# A nanobody against an SCP domain-containing protein

The starting design is a nanobody that sits across two loop regions of its target, an SCP domain-containing protein from a cartilaginous fish (possibly just one domain of it).

Target: MAVLKSLQTKLTESSTKAHNSYRKIHQAPPLTYNKEITKECQEWANYLAPAGKMEHSTTKNGENIWYKWATDLGEVFGKEAVDAWYNEIKDYNFNEPGFKSETGHFTQLVWKSTTEMGIAYAVHENVAIAVAQYSPAGNITNPSFFEENVLPPATSNTGLIAYW

Starting nanobody: QVQLQESGGGLVQAGGSLRLSCAASGTTDKSFWDGWYRQAPGKQREWVAGILYEGLTRYADFVKGRFTISRDNAKNTVFLQMNSLKPEDTAVYYCNRQLLKGDPDSDPWGKGTQVTVSS

The two are predicted to dock like this:
């Protein structure tokens, strides 16, 4: 019991830190961790893991879901799910901003106008699930929304703009 | 399957007001962006205003200040209050619900309601 809670705390902290590291690259303010959103995430993750499904909840929030084969939560690293969502950037064209299913996790992750997040993990047998939620939700497709909220990487001293 | 039904259109003199309604049914999802759009004859459909479930709103530049979008979540209904109407506001007005966790190409549209502003 206490060990599982400690692991959930470590996963949540590393996941939140990873989000905010990526958001900084994209000139998005850091997300504030929200305990009530995290409770929604945990309830959904707890449903998904034994069900063996990857389906969205009925939340009003934006939602990213991640799946992995694992023997326990100790084999799951919080940065791992976040990296998977962020790496969709390789398919995102900043010269043609917009929504695509293959980049929707990335665009929600860096969505500038989103201010709060929650994230939770569940394991059932060999299935690990991460559920993250974001408030206000992103990925609104009306004119200018993607341009305003999904900024290219900052060109400071990091040099992270090139995508080949 | 989400269904949308607009009402409240009509003929009004310049300077007048109308309130449009869009009633939605058929979903329990709350992660959506509801929008009003309009289409004048021979022109492309253009976005007018949008609102999230929790009430955050945005407006196209050309209607900002004259129109107000709002929602009643208990009735699953979105409204567009249109004041200080001009002849150029004449168009068919449509509502649309973008499901923010789904395929936006399958998002439902209403049938439209005609707004005619006489000079």
């Amino acid at each position: 019991m206490a060990v599982l809670k400690s692991l959930q705390t470590k996963l949540t902290e590393s996941s939140t830190k990873a989000h905010n590291s990526y958001r900084k690259i994209h000139q998005a303010p850091p997300l504030t961790y929200n305990k009530e959103i995290t409770k929604e995430c945990q309830e959904w993750a707890n449903y998904l893991a034994p069900a063996g499904k990857m389906e969205h909840s009925t939340t009003k929030n934006g939602e990213n879901i991640w799946y992995k084969w694992a023997t326990d939560l100790g084999e799951v690293f919080g940065k791992e799910a976040v990296d998977a969502w962020y790496n969709e950037i390789k398919d995102y064209n900043f010269n043609e901003p917009g929504f695509k299913s293959e980049t929707g996790h990335f665009t929600q992750l860096v969505w500038k106008s989103t201010t709060e997040m929650g994230i939770a993990y569940a394991v059932h047998e060999n299935v690990a699930i991460a559920v993250a939620q974001y408030s206000p939700a992103g990925n609104i497709t009306n004119p200018s929304f993607f341009e305003e909220n999904v900024l290219p990487p900052a060109t400071s001293n990091t040099g992270l703009i090139a995508y080949w | 399957q989400v269904q949308l039904q607009e009402s409240g259109g009509g003929l009004v003199q310049a300077g007048g007001s109308l309130r449009l309604s869009c009633a939605a049914s058929g979903t329990t999802d709350k992660s959506f962006w509801d929008g009003w759009y309009r289409q004048a004859p021979g022109k492309q459909r253009e976005w007018v205003a949008g609102i999230l479930y929790e009430g955050l709103t945005r407006y196209a530049d050309f209607v900002k200040g004259r129109f107000t979008i709002s929602r009643d979540n208990a009735k699953n209904t979105v409204f567009l209050q249109m004041n200080s109407l001009k002849p150029e506001d004449t168009a068919v007005y449509y509502c649309n619900r973008q499901l923010l966790k789904g395929d936006p190409d399958s998002d439902p549209w209403g049938k439209g309601t005609q707004v005619t502003v006489s000079s």

Numbering runs sequentially along each chain, without an antibody scheme. The nanobody's K30, S31, Y53 and K101 meet the target's H56–N61 stretch. Its W33, Y37, W47, L56, R58, Q98 and L100 cover the region from P136 to E148, and its P104 rests on the target's F99.

Every structure and effect here comes from computation, and none is measured. Each step mutates the template, meaning the best nanobody so far.

## CDR1 and CDR2 around the target's I140

Step 1. Does L52->Y damage the interface?

Prediction: No, it likely benefits binding. In CDR2, L52 only grazes the target's P136, A137 and I140. Tyrosine packs against all three and hydrogen-bonds to the A137 backbone, so its ring probably fills space that leucine leaves open. Y52 joins the template.

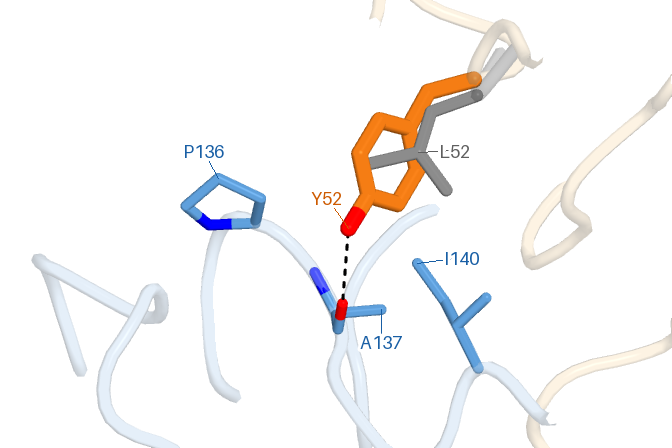
L52->Y beside the target's P136, A137 and I140, with the old side chain gray, the new one orange and target residues blue. Dashes in these pictures mark polar contacts in a single prediction; a bond that most other predictions lack is treated as absent in the text.

Step 2. How does the variant with W33->F and L100->Y compare with the template in affinity?

Prediction: It far outperforms the template. In CDR1, F33 gives up tryptophan's hydrogen bond to the target's N142 but packs against I140, N142 and F145. In CDR3, Y100 makes no steady contact, whereas leucine touched the target's A137 and I140. The binder's D29 and F32 gain contacts, while S31 loses some and Y52 loses its hydrogen bond. These trades do not clearly explain so large a gain. Both mutations are kept, with neither credited alone.

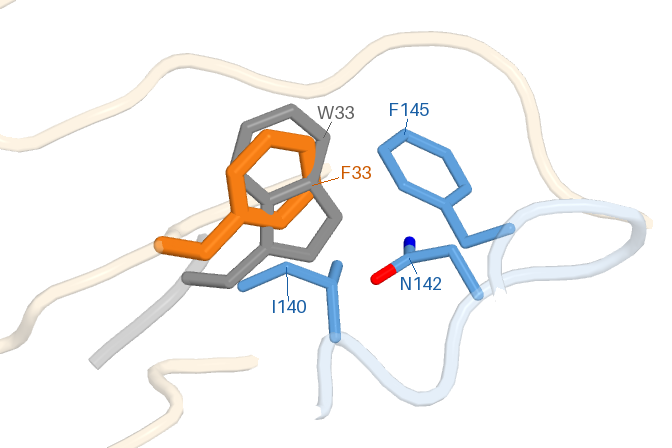
W33->F with the target's I140, N142 and F145.

Step 3. Is Y52->R worth pursuing for binding?

Prediction: No, it binds much worse. Tyrosine lies against the target's P136 and I140, while the arginine variant cannot be placed reliably. A flexible, charged side chain probably suits this nonpolar patch poorly. Y52 stays.

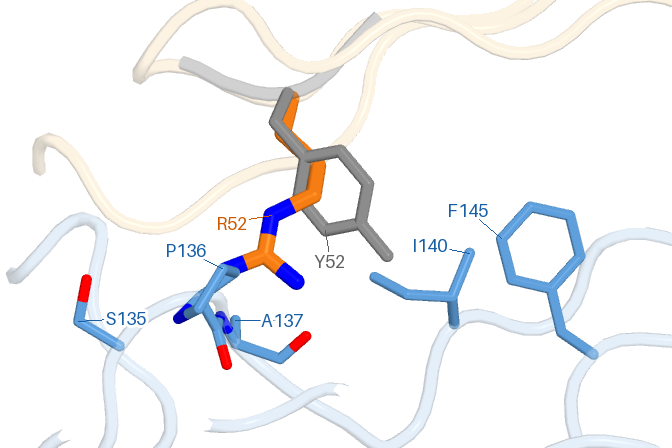
Y52->R laid onto the earlier pose, near the target's P136, A137 and I140.

## CDR3 and the neighbouring aromatic positions

Step 4. If we make Q98->H and G102->L, do we lose affinity?

Prediction: Yes, it falls sharply. In CDR3, Q98 hydrogen-bonds to the target's T141 and N142. Histidine keeps T141 and adds N139 and I140, but loses N142. L102, like glycine, hardly reaches the target, and the binder's K101 stops packing against T59 and E63. Either mutation may disturb the loop, and both are dropped.

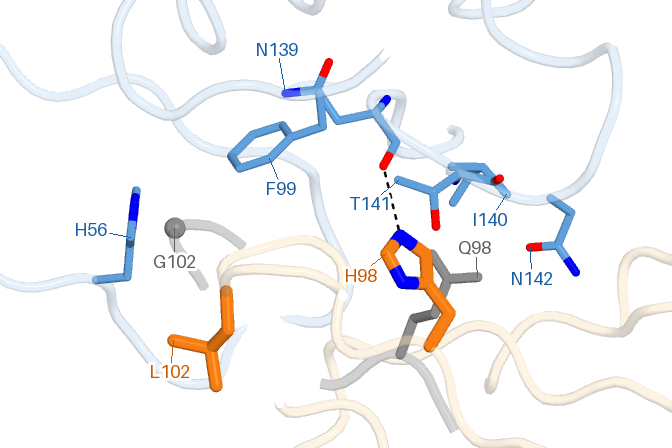
Q98->H and G102->L with the target's H56, F99 and N139–N142.

Step 5. Does Y52->L impair binding?

Prediction: Yes, severely. Restoring leucine removes the ring that covers the target's P136 and I140, and no dependable pose emerges. Together with step 1, this suggests that the patch prefers a broad ring to a smaller branched chain. The template keeps Y52.

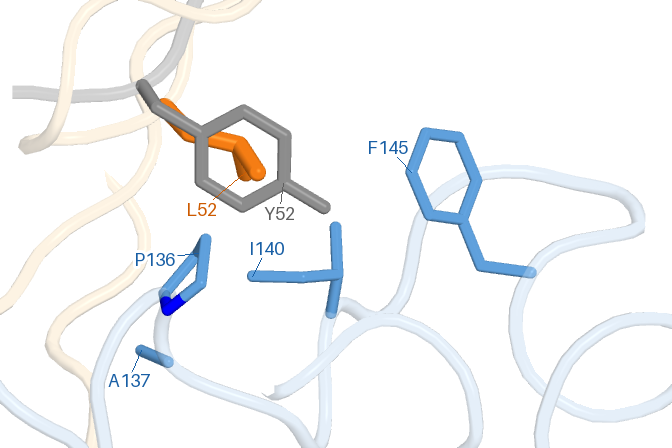
Y52->L laid onto the earlier pose, near the target's P136, A137, I140 and F145.

Step 6. Would F32->Y with K101->L be a gain or a loss for binding?

Prediction: A large loss. In CDR1, Y32 retains phenylalanine's contacts with the target's K60 and A137 but loses I140. K101 packs against the target's H56, T59 and E63 and hydrogen-bonds to the T59 backbone, whereas leucine merely brushes H56 and E63. The binder's D29 also leaves T58. Losing lysine's reach and charge in this polar site is a plausible cause, though not an isolated one. Neither mutation is kept.

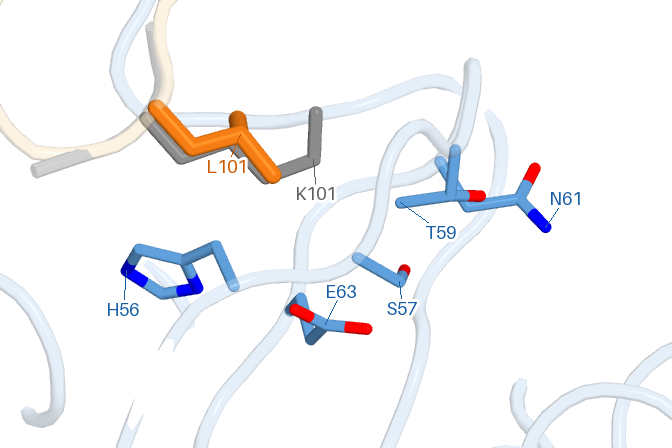
K101->L with the target's H56, S57, T59, N61 and E63.

Step 7. Do F32->W and Y52->W damage the interface?

Prediction: Yes, binding likely suffers badly. W52 keeps the target's P136 and I140, adds F145 and hydrogen-bonds to the A137 backbone. W32 keeps K60 and A137 but loses I140, and the binder's Q98 loses its bond to the T141 backbone. Two larger rings may crowd this loop, although the contacts alone do not explain such a drop. The template is unchanged.

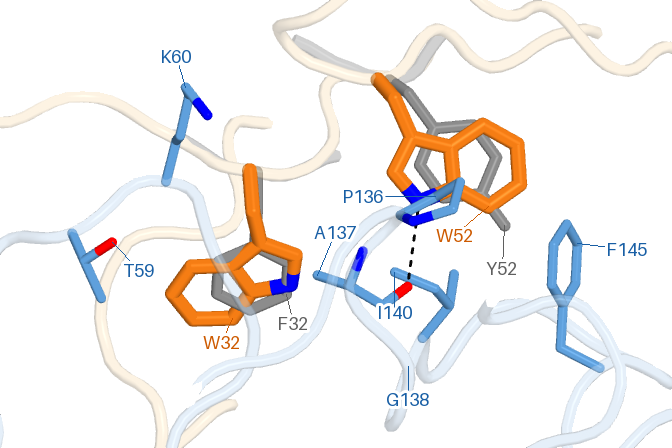
F32->W and Y52->W with target residues including K60, P136, A137, I140 and F145.

Step 8. How does F33->R compare with the template in affinity?

Prediction: It falls far short. F33 lies against the target's I140, N142 and F145, and with arginine there is no trustworthy pose. Putting a charge against this largely hydrophobic surface is probably costly. F33 stays.

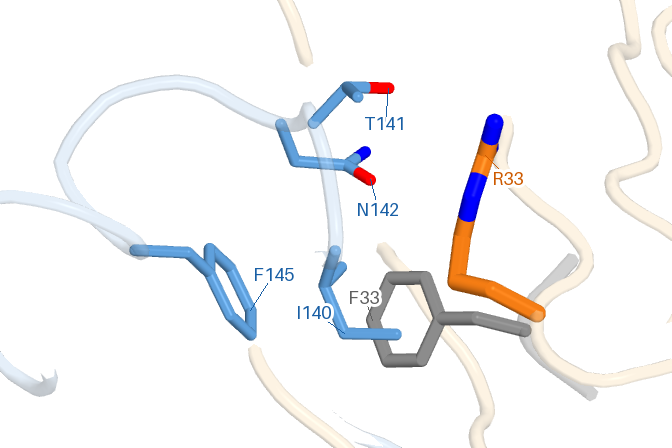
F33->R laid onto the earlier pose, near the target's I140, T141, N142 and F145.

## The rim of the interface

Step 9. Is the variant with R58->V and G102->F worth pursuing for binding?

Prediction: No, it binds worse. In CDR2, V58 still touches the target's F145 but cannot form arginine's salt bridge with E148. F102 packs against the target's H56, F99, S101, G104 and H105, far more than glycine reaches, while the binder's W47 loses P143. The added packing may fail to repay the lost charge pair, or replacing glycine may strain CDR3. Both mutations are set aside.

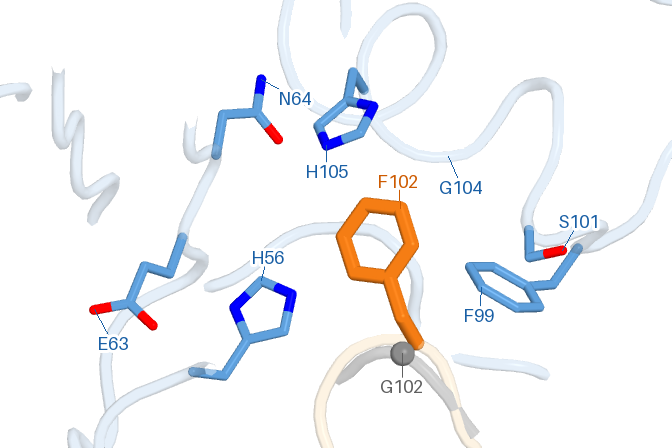
G102->F with target residues including H56, F99, S101, G104 and H105.

Step 10. If we make T28->D and L99->N, do we lose affinity?

Prediction: No, we gain it. Neither original residue touches the target steadily. Afterwards D28 in CDR1 just skims the target's T58, and N99 in CDR3 still makes no lasting contact. Elsewhere, the binder's K30, S31 and Y52 gain hydrogen bonds to the backbone of T58, T59 and A137 respectively, while F32 loses its packing. The benefit may be indirect, arising from how the loops settle. Both mutations enter the template.

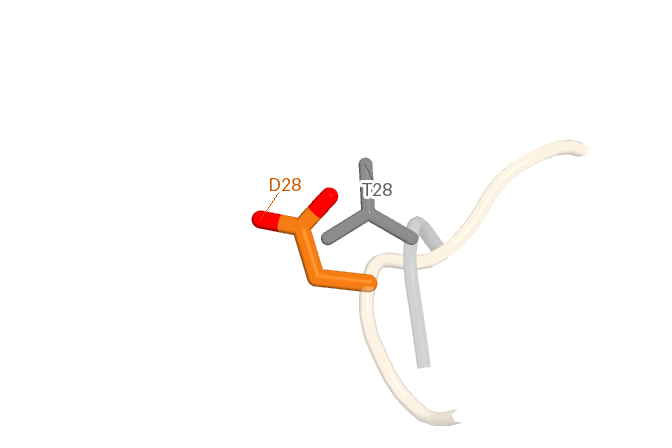
T28->D, with no target residue close enough to be drawn.

## The centre of the interface

Step 11. Do F33->I and Y100->F impair binding?

Prediction: Yes, heavily. I33 keeps the target's I140 but loses N142 and F145. In the current template, Y100 packs against the target's K60, A137 and I140 and hydrogen-bonds to the K60 backbone. Phenylalanine stays on A137 and I140 and touches N61 but, lacking a hydroxyl, loses that bond. The binder's K101 also loses bonds to the S57 and T59 side chains. Both the missing ring and the missing hydroxyl may matter, and neither mutation is kept.

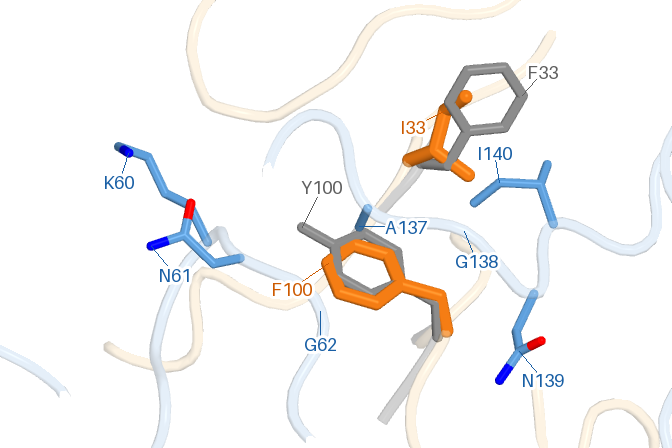
Y100->F and F33->I with target residues including K60, N61, A137 and I140.

Step 12. Would Q98->Y with K101->A be a gain or a loss for binding?

Prediction: A large loss. Q98 bonds to the target's T141 and N142, and K101 to S57, T59 and N61. With both replaced, the nanobody takes a different pose, with Y98 against the target's N20 and P30 and A101 faintly touching K17. This suggests that the original pair helps hold it in place. The template stands.

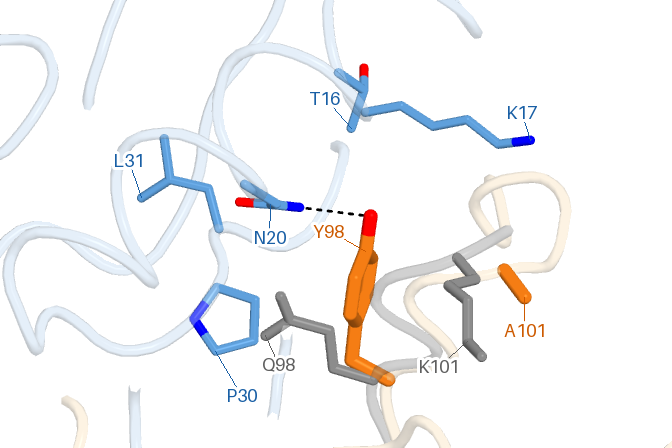
Q98->Y and K101->A near the target's K17, N20 and P30, with the old binder laid onto the new pose.

Step 13. Do Y52->V and Y100->T damage the interface?

Prediction: Yes, binding likely suffers greatly, and the variant's placement is uncertain. Both tyrosines pack against the target's A137 and I140, and each bonds to its backbone. Valine and threonine are probably too short to do the same, though their separate effects are unknown. Both tyrosines remain.

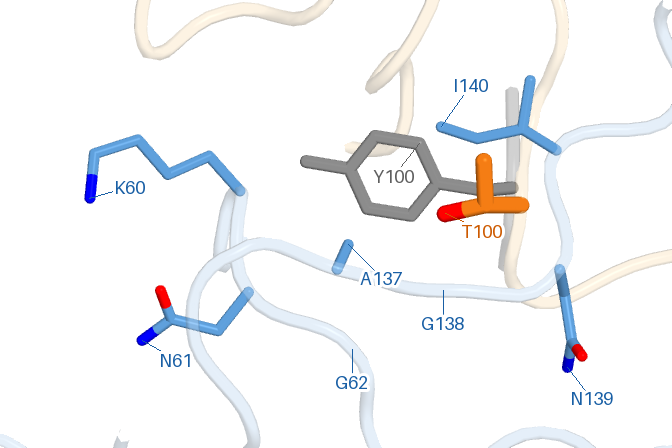
Y100->T with target residues including K60, N61, A137 and I140.

## Contacts with the target's K60, P136 and F99

Step 14. How does the variant with K30->Y and L56->V compare with the template in affinity?

Prediction: It falls far short, without a reliable pose. In CDR1, K30 packs against the target's K60 and pairs backbone to backbone with T58. In CDR2, L56 rests on the target's P136. A ring might disturb the backbone pairing, or valine might not reach the proline. Neither is adopted.

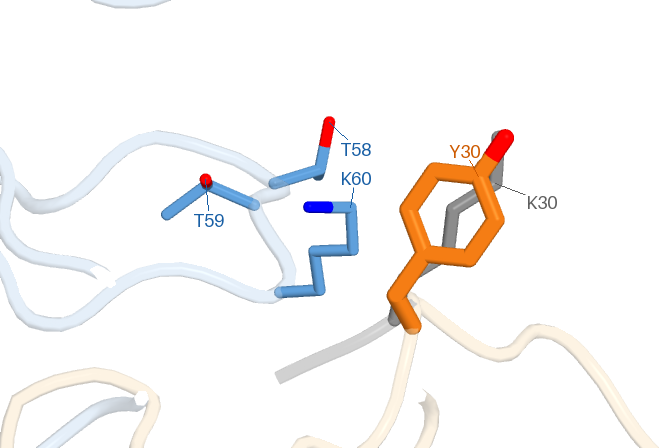
K30->Y with the target's T58, T59 and K60.

Step 15. Is the variant with Y52->H and L56->R worth pursuing for binding?

Prediction: No, it binds much worse and cannot be positioned with confidence. Y52 and L56 together cover the target's P136, A137 and I140. A smaller polar ring and a charged chain probably match that nonpolar surface poorly, though either could be responsible. Both are dropped.

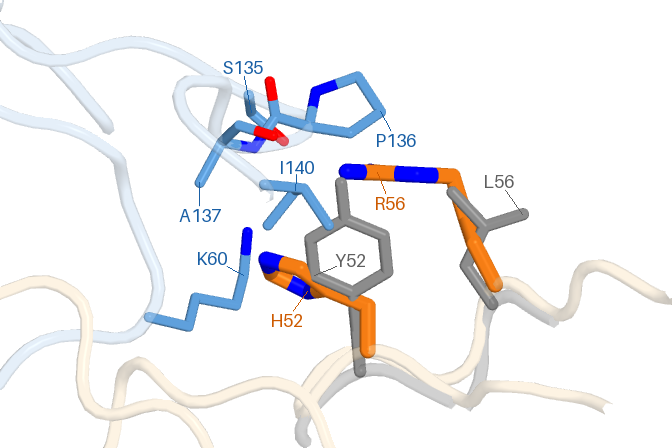
Y52->H and L56->R laid onto the earlier pose, near the target's P136, A137 and I140.

Step 16. If we make P104->V, do we lose affinity?

Prediction: Yes, affinity falls. The binder's P104 in CDR3 packs against the target's F99, while valine touches T141 instead. Proline may both restrain the loop and fit the aromatic face, so it stays.

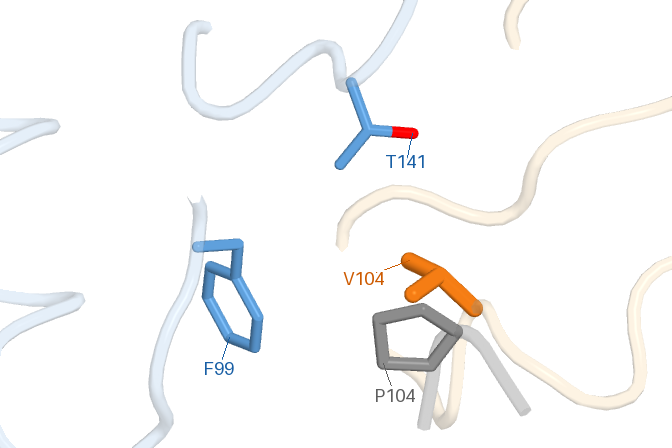
P104->V with the target's F99 and T141.

## What the target wants from a binder

The best design is the template from step 10, carrying T28->D, W33->F, L52->Y, L99->N and L100->Y. Its interface is modelled with confidence, and it is predicted to bind much better than the starting nanobody.

Final nanobody: QVQLQESGGGLVQAGGSLRLSCAASGTDDKSFFDGWYRQAPGKQREWVAGIYYEGLTRYADFVKGRFTISRDNAKNTVFLQMNSLKPEDTAVYYCNRQNYKGDPDSDPWGKGTQVTVSS

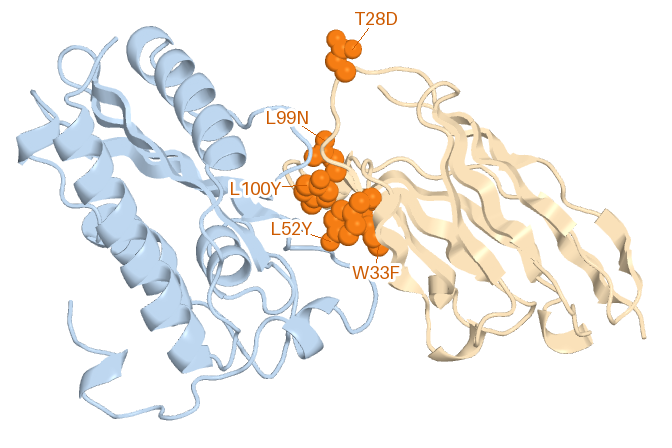
The whole final complex, with the target pale blue, the binder pale orange and side chains that differ from the start as orange spheres.

The predictions favor aromatic cover around the target's I140. The clearest evidence is for the binder's Y52, against A137 and I140, and F33, against I140, N142 and F145. Y100 adds packing and a bond to the K60 backbone, though it is never changed alone. The binder's L56 and P104 supply nonpolar contacts with P136 and F99.

Around that core, the predictions favor hydrogen bonding. The binder's Q98 holds T141 and N142, its long, charged K101 reaches S57, T59 and N61, and its K30 and S31 bond to the backbone of T58 and T59. The support here comes from contacts and paired mutations, so it is less direct.

The predictions argue against arginine at 33 or 52, leucine at 52 and valine at 104. They also disfavor the tested pairs that shrink the central rings or replace Q98 or K101, and they give no reason to add bulk at 32 or 102, even where it creates new contacts.